The target is a DUF302 domain-containing protein from Campylobacter, possibly a single domain of it. Its binding site combines a largely hydrophobic set of strands with neighbouring helices and loops.

Target sequence: MFEHSKLAKEVNLEMRDTVVVAFGAPKAGTPLMQCEPSIALELPLKMVIYKDNDSKTVVAYRDIKDIAKSYGANCDEVVNKLSAAQSNFFKAITK

Starting nanobody: QVQLQESGGGLVQAGGSLRLSCAASGTIFSNEVMGWYRQAPGKEREFVATIFTERIALYADSVKGRFTISRDNAKNTVYLQMNSLKPEDTAVYYCAVIDLGYGDLPFTPLYWGQGTQVTVSS

A model of the two together, with the target as the first chain:
């Protein structure tokens, strides 16, 4: 995890509660990078979780399908599997 | 390898409260994503709550405002305070660790506890 608001406080700056969680799996990430090496810049996949102005918790992430499209990566099997895992987790925690 | 042990389940009247505990042991990271899921008879296991940091947690809509997840990192323990319990909350409650990259597929639960039964009577 990368706790942005905690790190900001260490340098005497204030910001809303914010954390980035990295979801790295060599078994999933390696086929992506074998297919398109430059996609390594986008790995591990991440979600940001933060508090909005109303103290509601918000989750945001980039779908790996959109990431793969932007890199021209034609790795549909692993991309679809990861996208489904992202979507299922996101729906579970935001319903 | 992580082992999870839930406790604190039981029988309670509607409107009552219970506090569940999940003790984690083995190789555990202080920053791992932990949460609670539940499974009622004949239904799929469903998300209840997850904790990301001491200040950031998410809840299913059905429990929002009634349940509170918390974590004591010194004890490697996650808690679920359940207030204003309803018969619909009757289920086996499972503690889980979300796979951040140690298993086969990220974004899925990697380790599960054995479960603790919660029964809410009307």
């Amino acid at each position: 995890m990368f706790e942005h608001s905690k790190l900001a406080k260490e340098v005497n700056l204030e910001m809303r509660d914010t954390v980035v969680v990295a979801f790295g799996a060599p078994k999933a990430g390696t086929p992506l990078m074998q297919c398109e090496p430059s996609i390594a810049l986008e790995l591990p996949l991440k979600m940001v979780i933060y508090k909005d102005n109303d103290s509601k918790t918000v989750v945001a992430y980039r779908d790996i399908k959109d990431i793969a499209k932007s890199y021209g990566a034609n790795c549909d099997e692993v991309v679809n599997k990861l996208s489904a895992a992202q979507s299922n987790f996101f729906k579970a925690i935001t319903k | 390898q992580v082992q999870l042990q839930e406790s604190g389940g039981g029988l309670v009247q509607a409107g009552g409260s219970l506090r569940l505990s999940c003790a984690a042991s083995g190789t555990i990271f202080s920053n791992e994503v932990m949460g609670w899921y539940r499974q009622a008879p004949g239904k799929e296991r469903e998300f209840v709550a997850t904790i990301f940091t001491e200040r950031i947690a998410l809840y299913a809509d059905s429990v929002k405002g009634r349940f509170t997840i918390s974590r004591d990192n010194a004890k490697n323990t996650v808690y679920l305070q359940m207030n204003s319990l309803k018969p619909e909350d009757t289920a086996v409650y499972y503690c889980a660790v979300i796979d951040l990259g140690y298993g086969d597929l990220p974004f899925t639960p990697l380790y599960w506890g054995q479960g603790t039964q919660v029964t809410v009577s009307s």

Both chains are numbered sequentially, without an antibody numbering scheme. All complexes here are modelled, and the binding outcomes drawn from them are predictions rather than measurements. Each mutant is compared with the working design, the best so far.

## Positions 58 and 108

What do L58I in CDR2 and T108L in CDR3 do? The mutant is predicted to bind more tightly and becomes the working design. Ile58 trades the target's Thr57, Val59 and Ile93 for Thr94. Leu108 rests against target Phe89 and Ala92, where threonine made no lasting contact. Covering that hydrophobic surface may help, though the mutations are not tested separately.

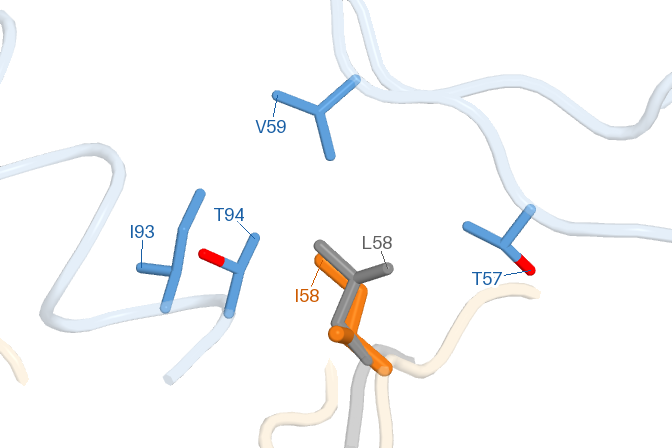
L58I beside target Thr57, Val59, Ile93 and Thr94, with the old side chain gray, the new one orange and target residues blue. Only one of the repeated predictions is pictured each time, with dashes for its possible hydrogen bonds; the text goes by what most predictions agree on, which may be fewer bonds.

## Positions 55 and 100

How do R55M in CDR2 and L100G in CDR3 fare? Predicted affinity is lower, so neither stays. Methionine cannot keep arginine's salt bridge to target Asp17. Gly100 retains the backbone hydrogen bond to target Gly24 but gives up leucine's packing against Val21, Phe23 and Phe89. Either loss could matter.

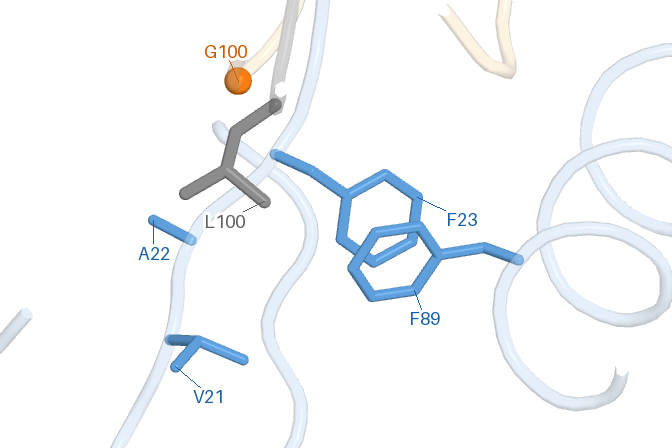
L100G near target Val21, Phe23 and Phe89.

## Positions 52 and 108

What about F52L in CDR2 with L108Y? This mutant is far less likely to bind, by the model, and is dropped. Phe52 lay against target Val21, Ile49 and Ile93, and Leu108 against Phe89 and Ala92. No reliable new complex emerges, so contacts cannot identify the cause.

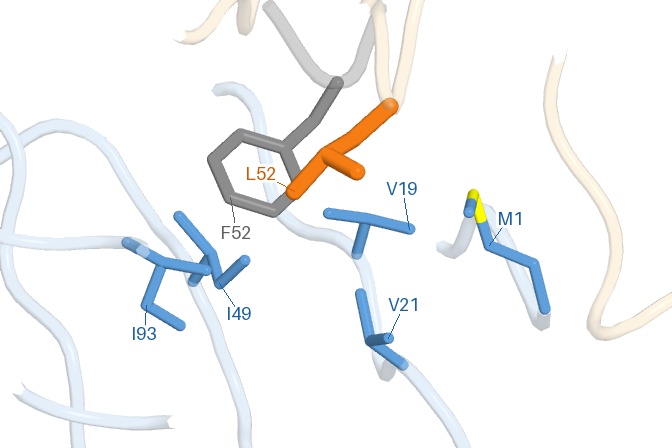
F52L near target Val21, Ile49 and Ile93.

## Positions 33 and 101

Does V33A in CDR1 with G101P in CDR3 help? The pair comes out behind in the prediction and is discarded. Position 33 only grazes the target either way, while Pro101 gains a backbone hydrogen bond to target Gly24. These contacts do not explain the decline.

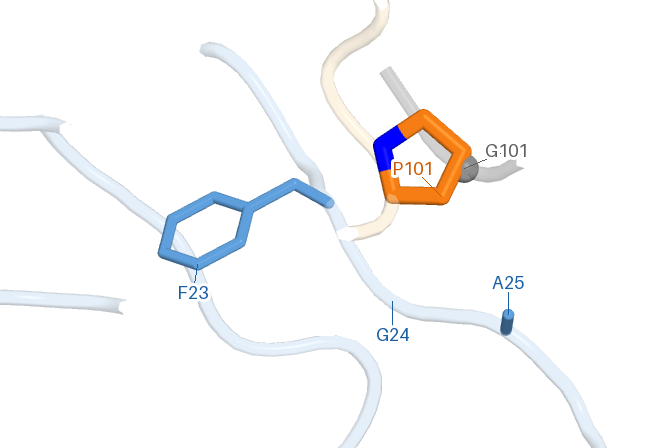
G101P beside target Phe23, Gly24 and Ala25.

## Positions 56 and 100

What follows from I56F in CDR2 and L100W? The mutant is predicted to bind more weakly and is set aside. Both rings reach more target residues, Phe56 adding Tyr50 and Lys51, and Trp100 adding Leu45, Ala85 and Gln86. But the nanobody shifts, and its Thr53 leaves target Glu3 and Val19. The extra bulk may unseat it.

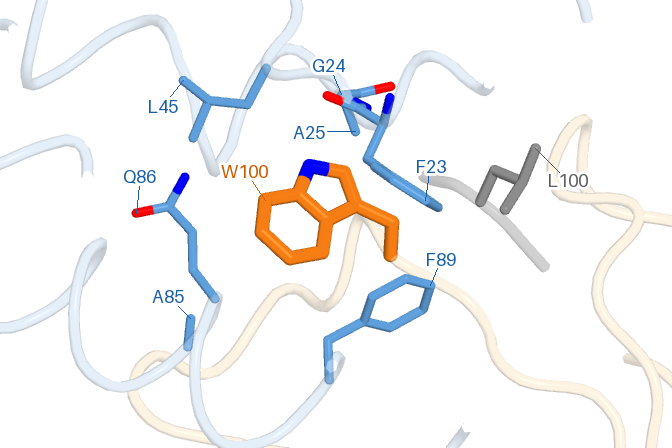
L100W among target Phe23, Leu45, Ala85, Gln86 and Phe89.

## Positions 50, 57, 107 and 108

How do T50L and A57N in CDR2 combine with F107I and L108W in CDR3? Predicted affinity falls, and the working design stands. Positions 50 and 57 keep their contacts, and Ile107 gains target Ala85 and Phe89. Trp108, however, loses Phe89, and framework Tyr37 loses its hydrogen bond to target Ala92. Tryptophan may fit poorly here.

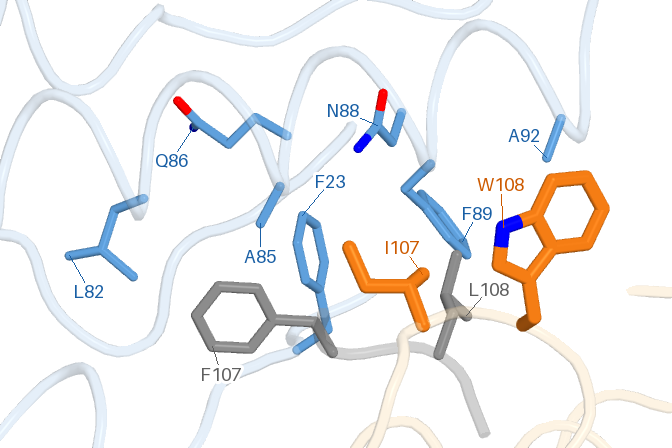
F107I and L108W near target Ala85, Phe89 and Ala92.

## Positions 101 and 103

What happens with G101E and G103F in CDR3? The mutant comes out ahead in the prediction, and both are kept. Glu101, like glycine, just brushes target Gly24 and Ala25. Phe103 settles against target Phe23 and Gly24, where glycine had no stable contact. This aromatic packing is the likelier, though unproven, contributor.

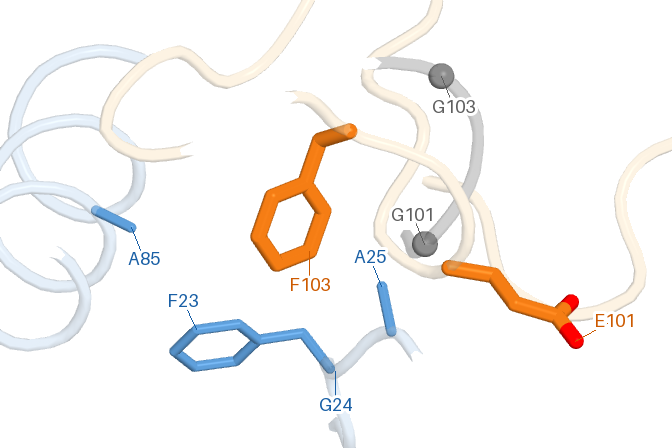
G103F and G101E beside target Phe23, Gly24 and Ala25.

## Positions 52 and 57

What is the effect of F52Q with A57S? Predicted affinity is much lower, and both are rejected. Ser57 preserves the backbone hydrogen bond to target Thr57. Gln52 keeps only Ile49 of phenylalanine's target partners, losing Met1, Val21 and Ile93. A polar amide probably suits this oily patch poorly.

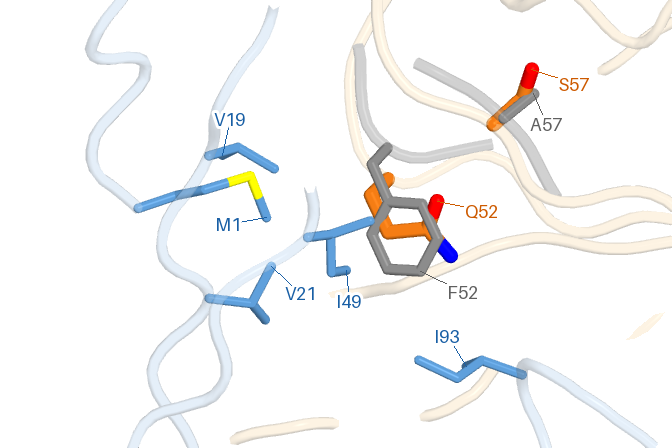
F52Q and A57S, shown with target Met1, Val21, Ile49 and Ile93.

## Positions 33, 55, 98 and 108

Where do V33I, R55I, I98A in CDR3 and L108F lead? The mutant is less likely to bind, by the model, and goes no further. Ile33 gains target Val21 and Phe89, and Ala98 still touches Phe89. But Ile55 forfeits the salt bridge to target Asp17, and Phe108 exchanges Asn88 and Phe89 for Ala92, losses that may outweigh the gain.

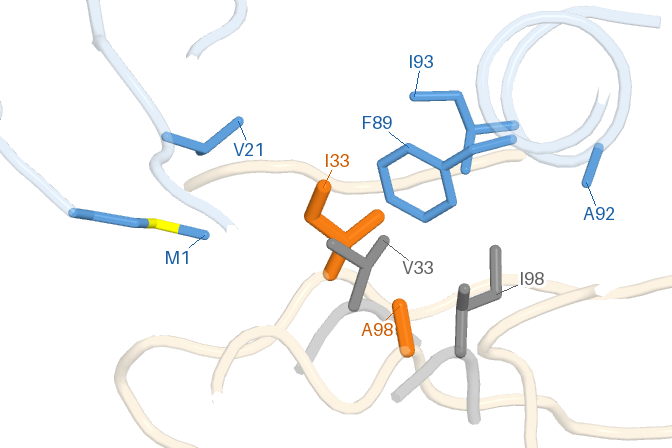
V33I and I98A near target Val21, Phe89 and Ile93.

## Positions 52, 56, 105 and 107

How about F52L and I56A in CDR2 with L105P and F107S in CDR3? Predicted affinity is higher, and all four enter the working design. Leu52 holds target Met1, Val21 and Ile49, while Ala56 keeps Val19 and Ile49. Pro105 retains leucine's partners, and Ser107 replaces a ring that hardly made contact.

The binder's Thr53 and Arg55 gain a hydrogen bond and a salt bridge, respectively, to target Glu3, perhaps because smaller neighbours let CDR2 resettle. F52L is tolerated here, which casts suspicion on L108Y in their earlier pairing, although the background differs.

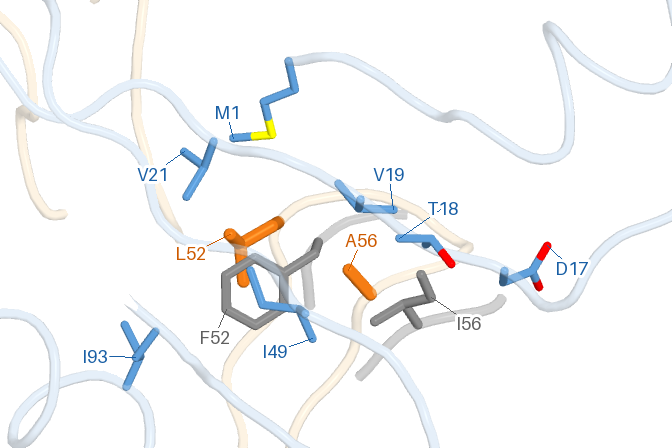
F52L and I56A near target Met1, Val19, Val21 and Ile49.

## Positions 56 and 103

What do A56K and F103W bring? The mutant is predicted to bind much more weakly and is dropped. Lys56 loses target Ile49, and the binder's Arg55 loses its bridge to Glu3. Trp103 keeps target Phe23 but swaps Gly24 and Ala28 for Ala85 and Gln86. Charge beside hydrophobic strands, or an oversized ring, could be responsible.

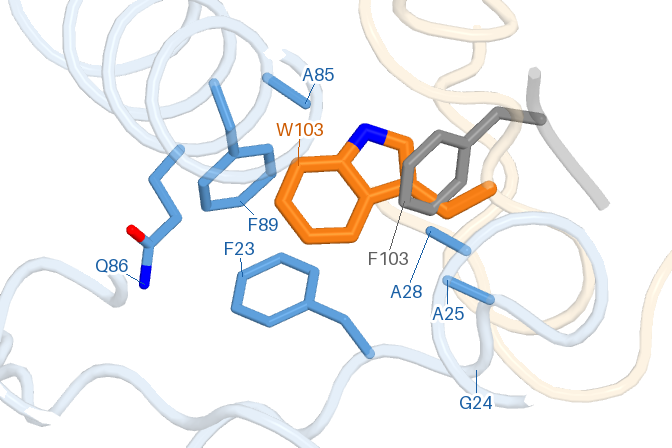
F103W among target Phe23, Gly24, Ala28, Ala85 and Gln86.

## Positions 33, 52, 103 and 105

What results from V33D, L52A, F103I and P105G? They come out far behind in the prediction, with no dependable complex, and none is kept. All four original residues packed against the target, including Val33 against target Phe89. Adding charge there while shrinking the others plausibly strips away too much hydrophobic contact.

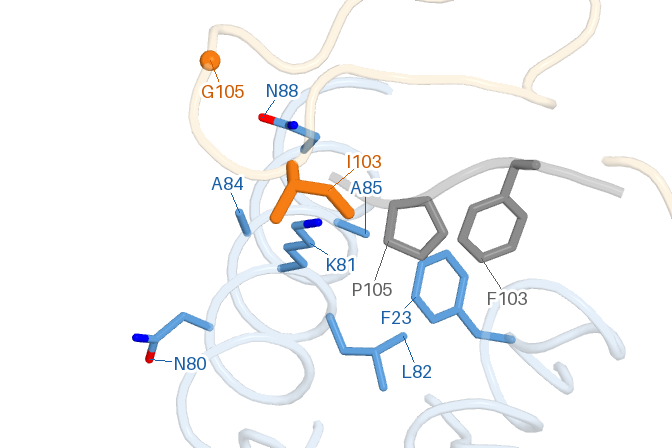
F103I and P105G laid onto the working design's pose, near target Phe23, Lys81 and Leu82.

## Positions 55 and 58

How does R55K with I58W compare? Binding is far less likely, by the model, so the working design stays. Arg55 bridged target Glu3 and Asp17, and Ile58 nestled against Ile93 and Thr94. Lysine may not span both acids, or tryptophan may crowd the helix, but no trustworthy pose is available to tell.

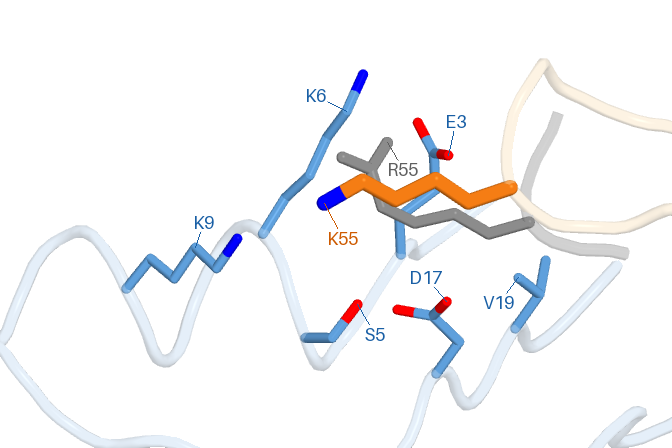
R55K near target Glu3, Lys6 and Asp17.

## Positions 101 and 103 again

What if E101G and F103G restore the glycines? Predicted affinity drops sharply, and the reversal is rejected. Position 101 remains peripheral, while position 103 loses target Phe23, Gly24 and Ala28. The binder's Asn31 also loses its hydrogen bond to target Ala22. The ring again seems the more important side chain.

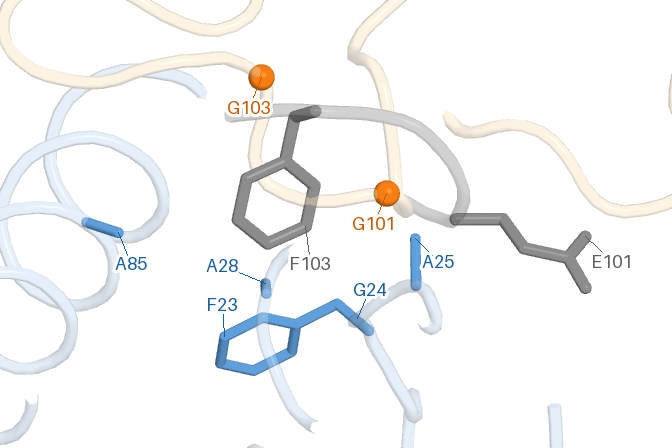
F103G and E101G beside target Phe23, Gly24, Ala25 and Ala28.

## Positions 102 and 109

What changes with Y102N and P109A in CDR3? The mutant is predicted to bind more tightly, and both carry forward. Tyr102 only skimmed target Ala25 and Pro26, Pro109 had no persistent partner, and neither replacement holds a contact. The contacts leave this gain unexplained.

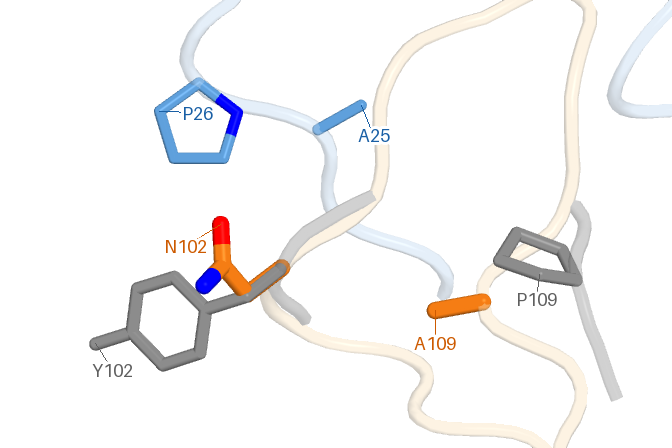
Y102N and P109A, shown with target Ala25 and Pro26.

## Positions 103 and 106

What comes of F103S and P106S in CDR3? The pair falls far behind in the prediction and is discarded. Ser103 loses the ring's packing against target Phe23. Ser106 loses proline's contact with target Lys81 and its backbone hydrogen bond to Asn88. Two small polar residues probably leave the loop poorly anchored.

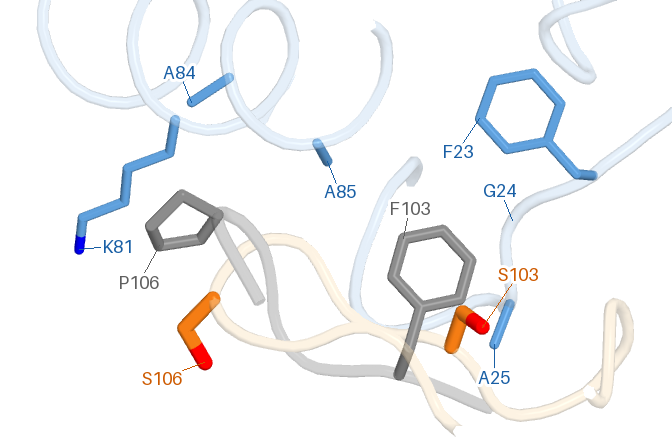
F103S and P106S near target Phe23, Gly24 and Lys81.

## What this target wants

The best design carries F52L, I56A, L58I, G101E, Y102N, G103F, L105P, F107S, T108L and P109A. Its modelled interface is confident, and it comes out far ahead of the start in the prediction.

Final nanobody: QVQLQESGGGLVQAGGSLRLSCAASGTIFSNEVMGWYRQAPGKEREFVATILTERAAIYADSVKGRFTISRDNAKNTVYLQMNSLKPEDTAVYYCAVIDLENFDPPSLALYWGQGTQVTVSS

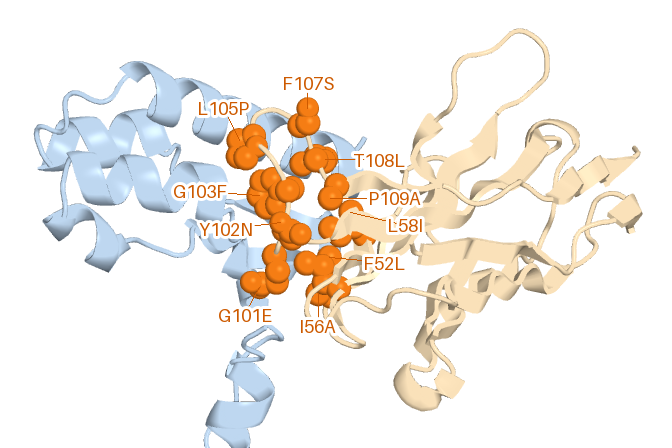
The final complex, with the target pale blue, the binder pale orange and side chains that differ from the start as orange spheres.

Because mutations came in groups, individual preferences remain inferences. In CDR3, the predictions favor hydrophobic cover for target Phe23 and Phe89, supplied by Leu100, Phe103 and Leu108, with Pro105 and Pro106 against the helix at target Lys81. In CDR2, they favor compact nonpolar residues: Leu52 and Ala56 on the strands around target Ile49, and Ile58 by Ile93 and Thr94. Binder Arg55 supplies the positive charge for target Glu3 and Asp17.

The predictions argue against replacing Arg55 or Phe103, putting polar or charged side chains at binder positions 33, 52 or 56, and placing bulky aromatic rings at 56, 58, 100 or 108.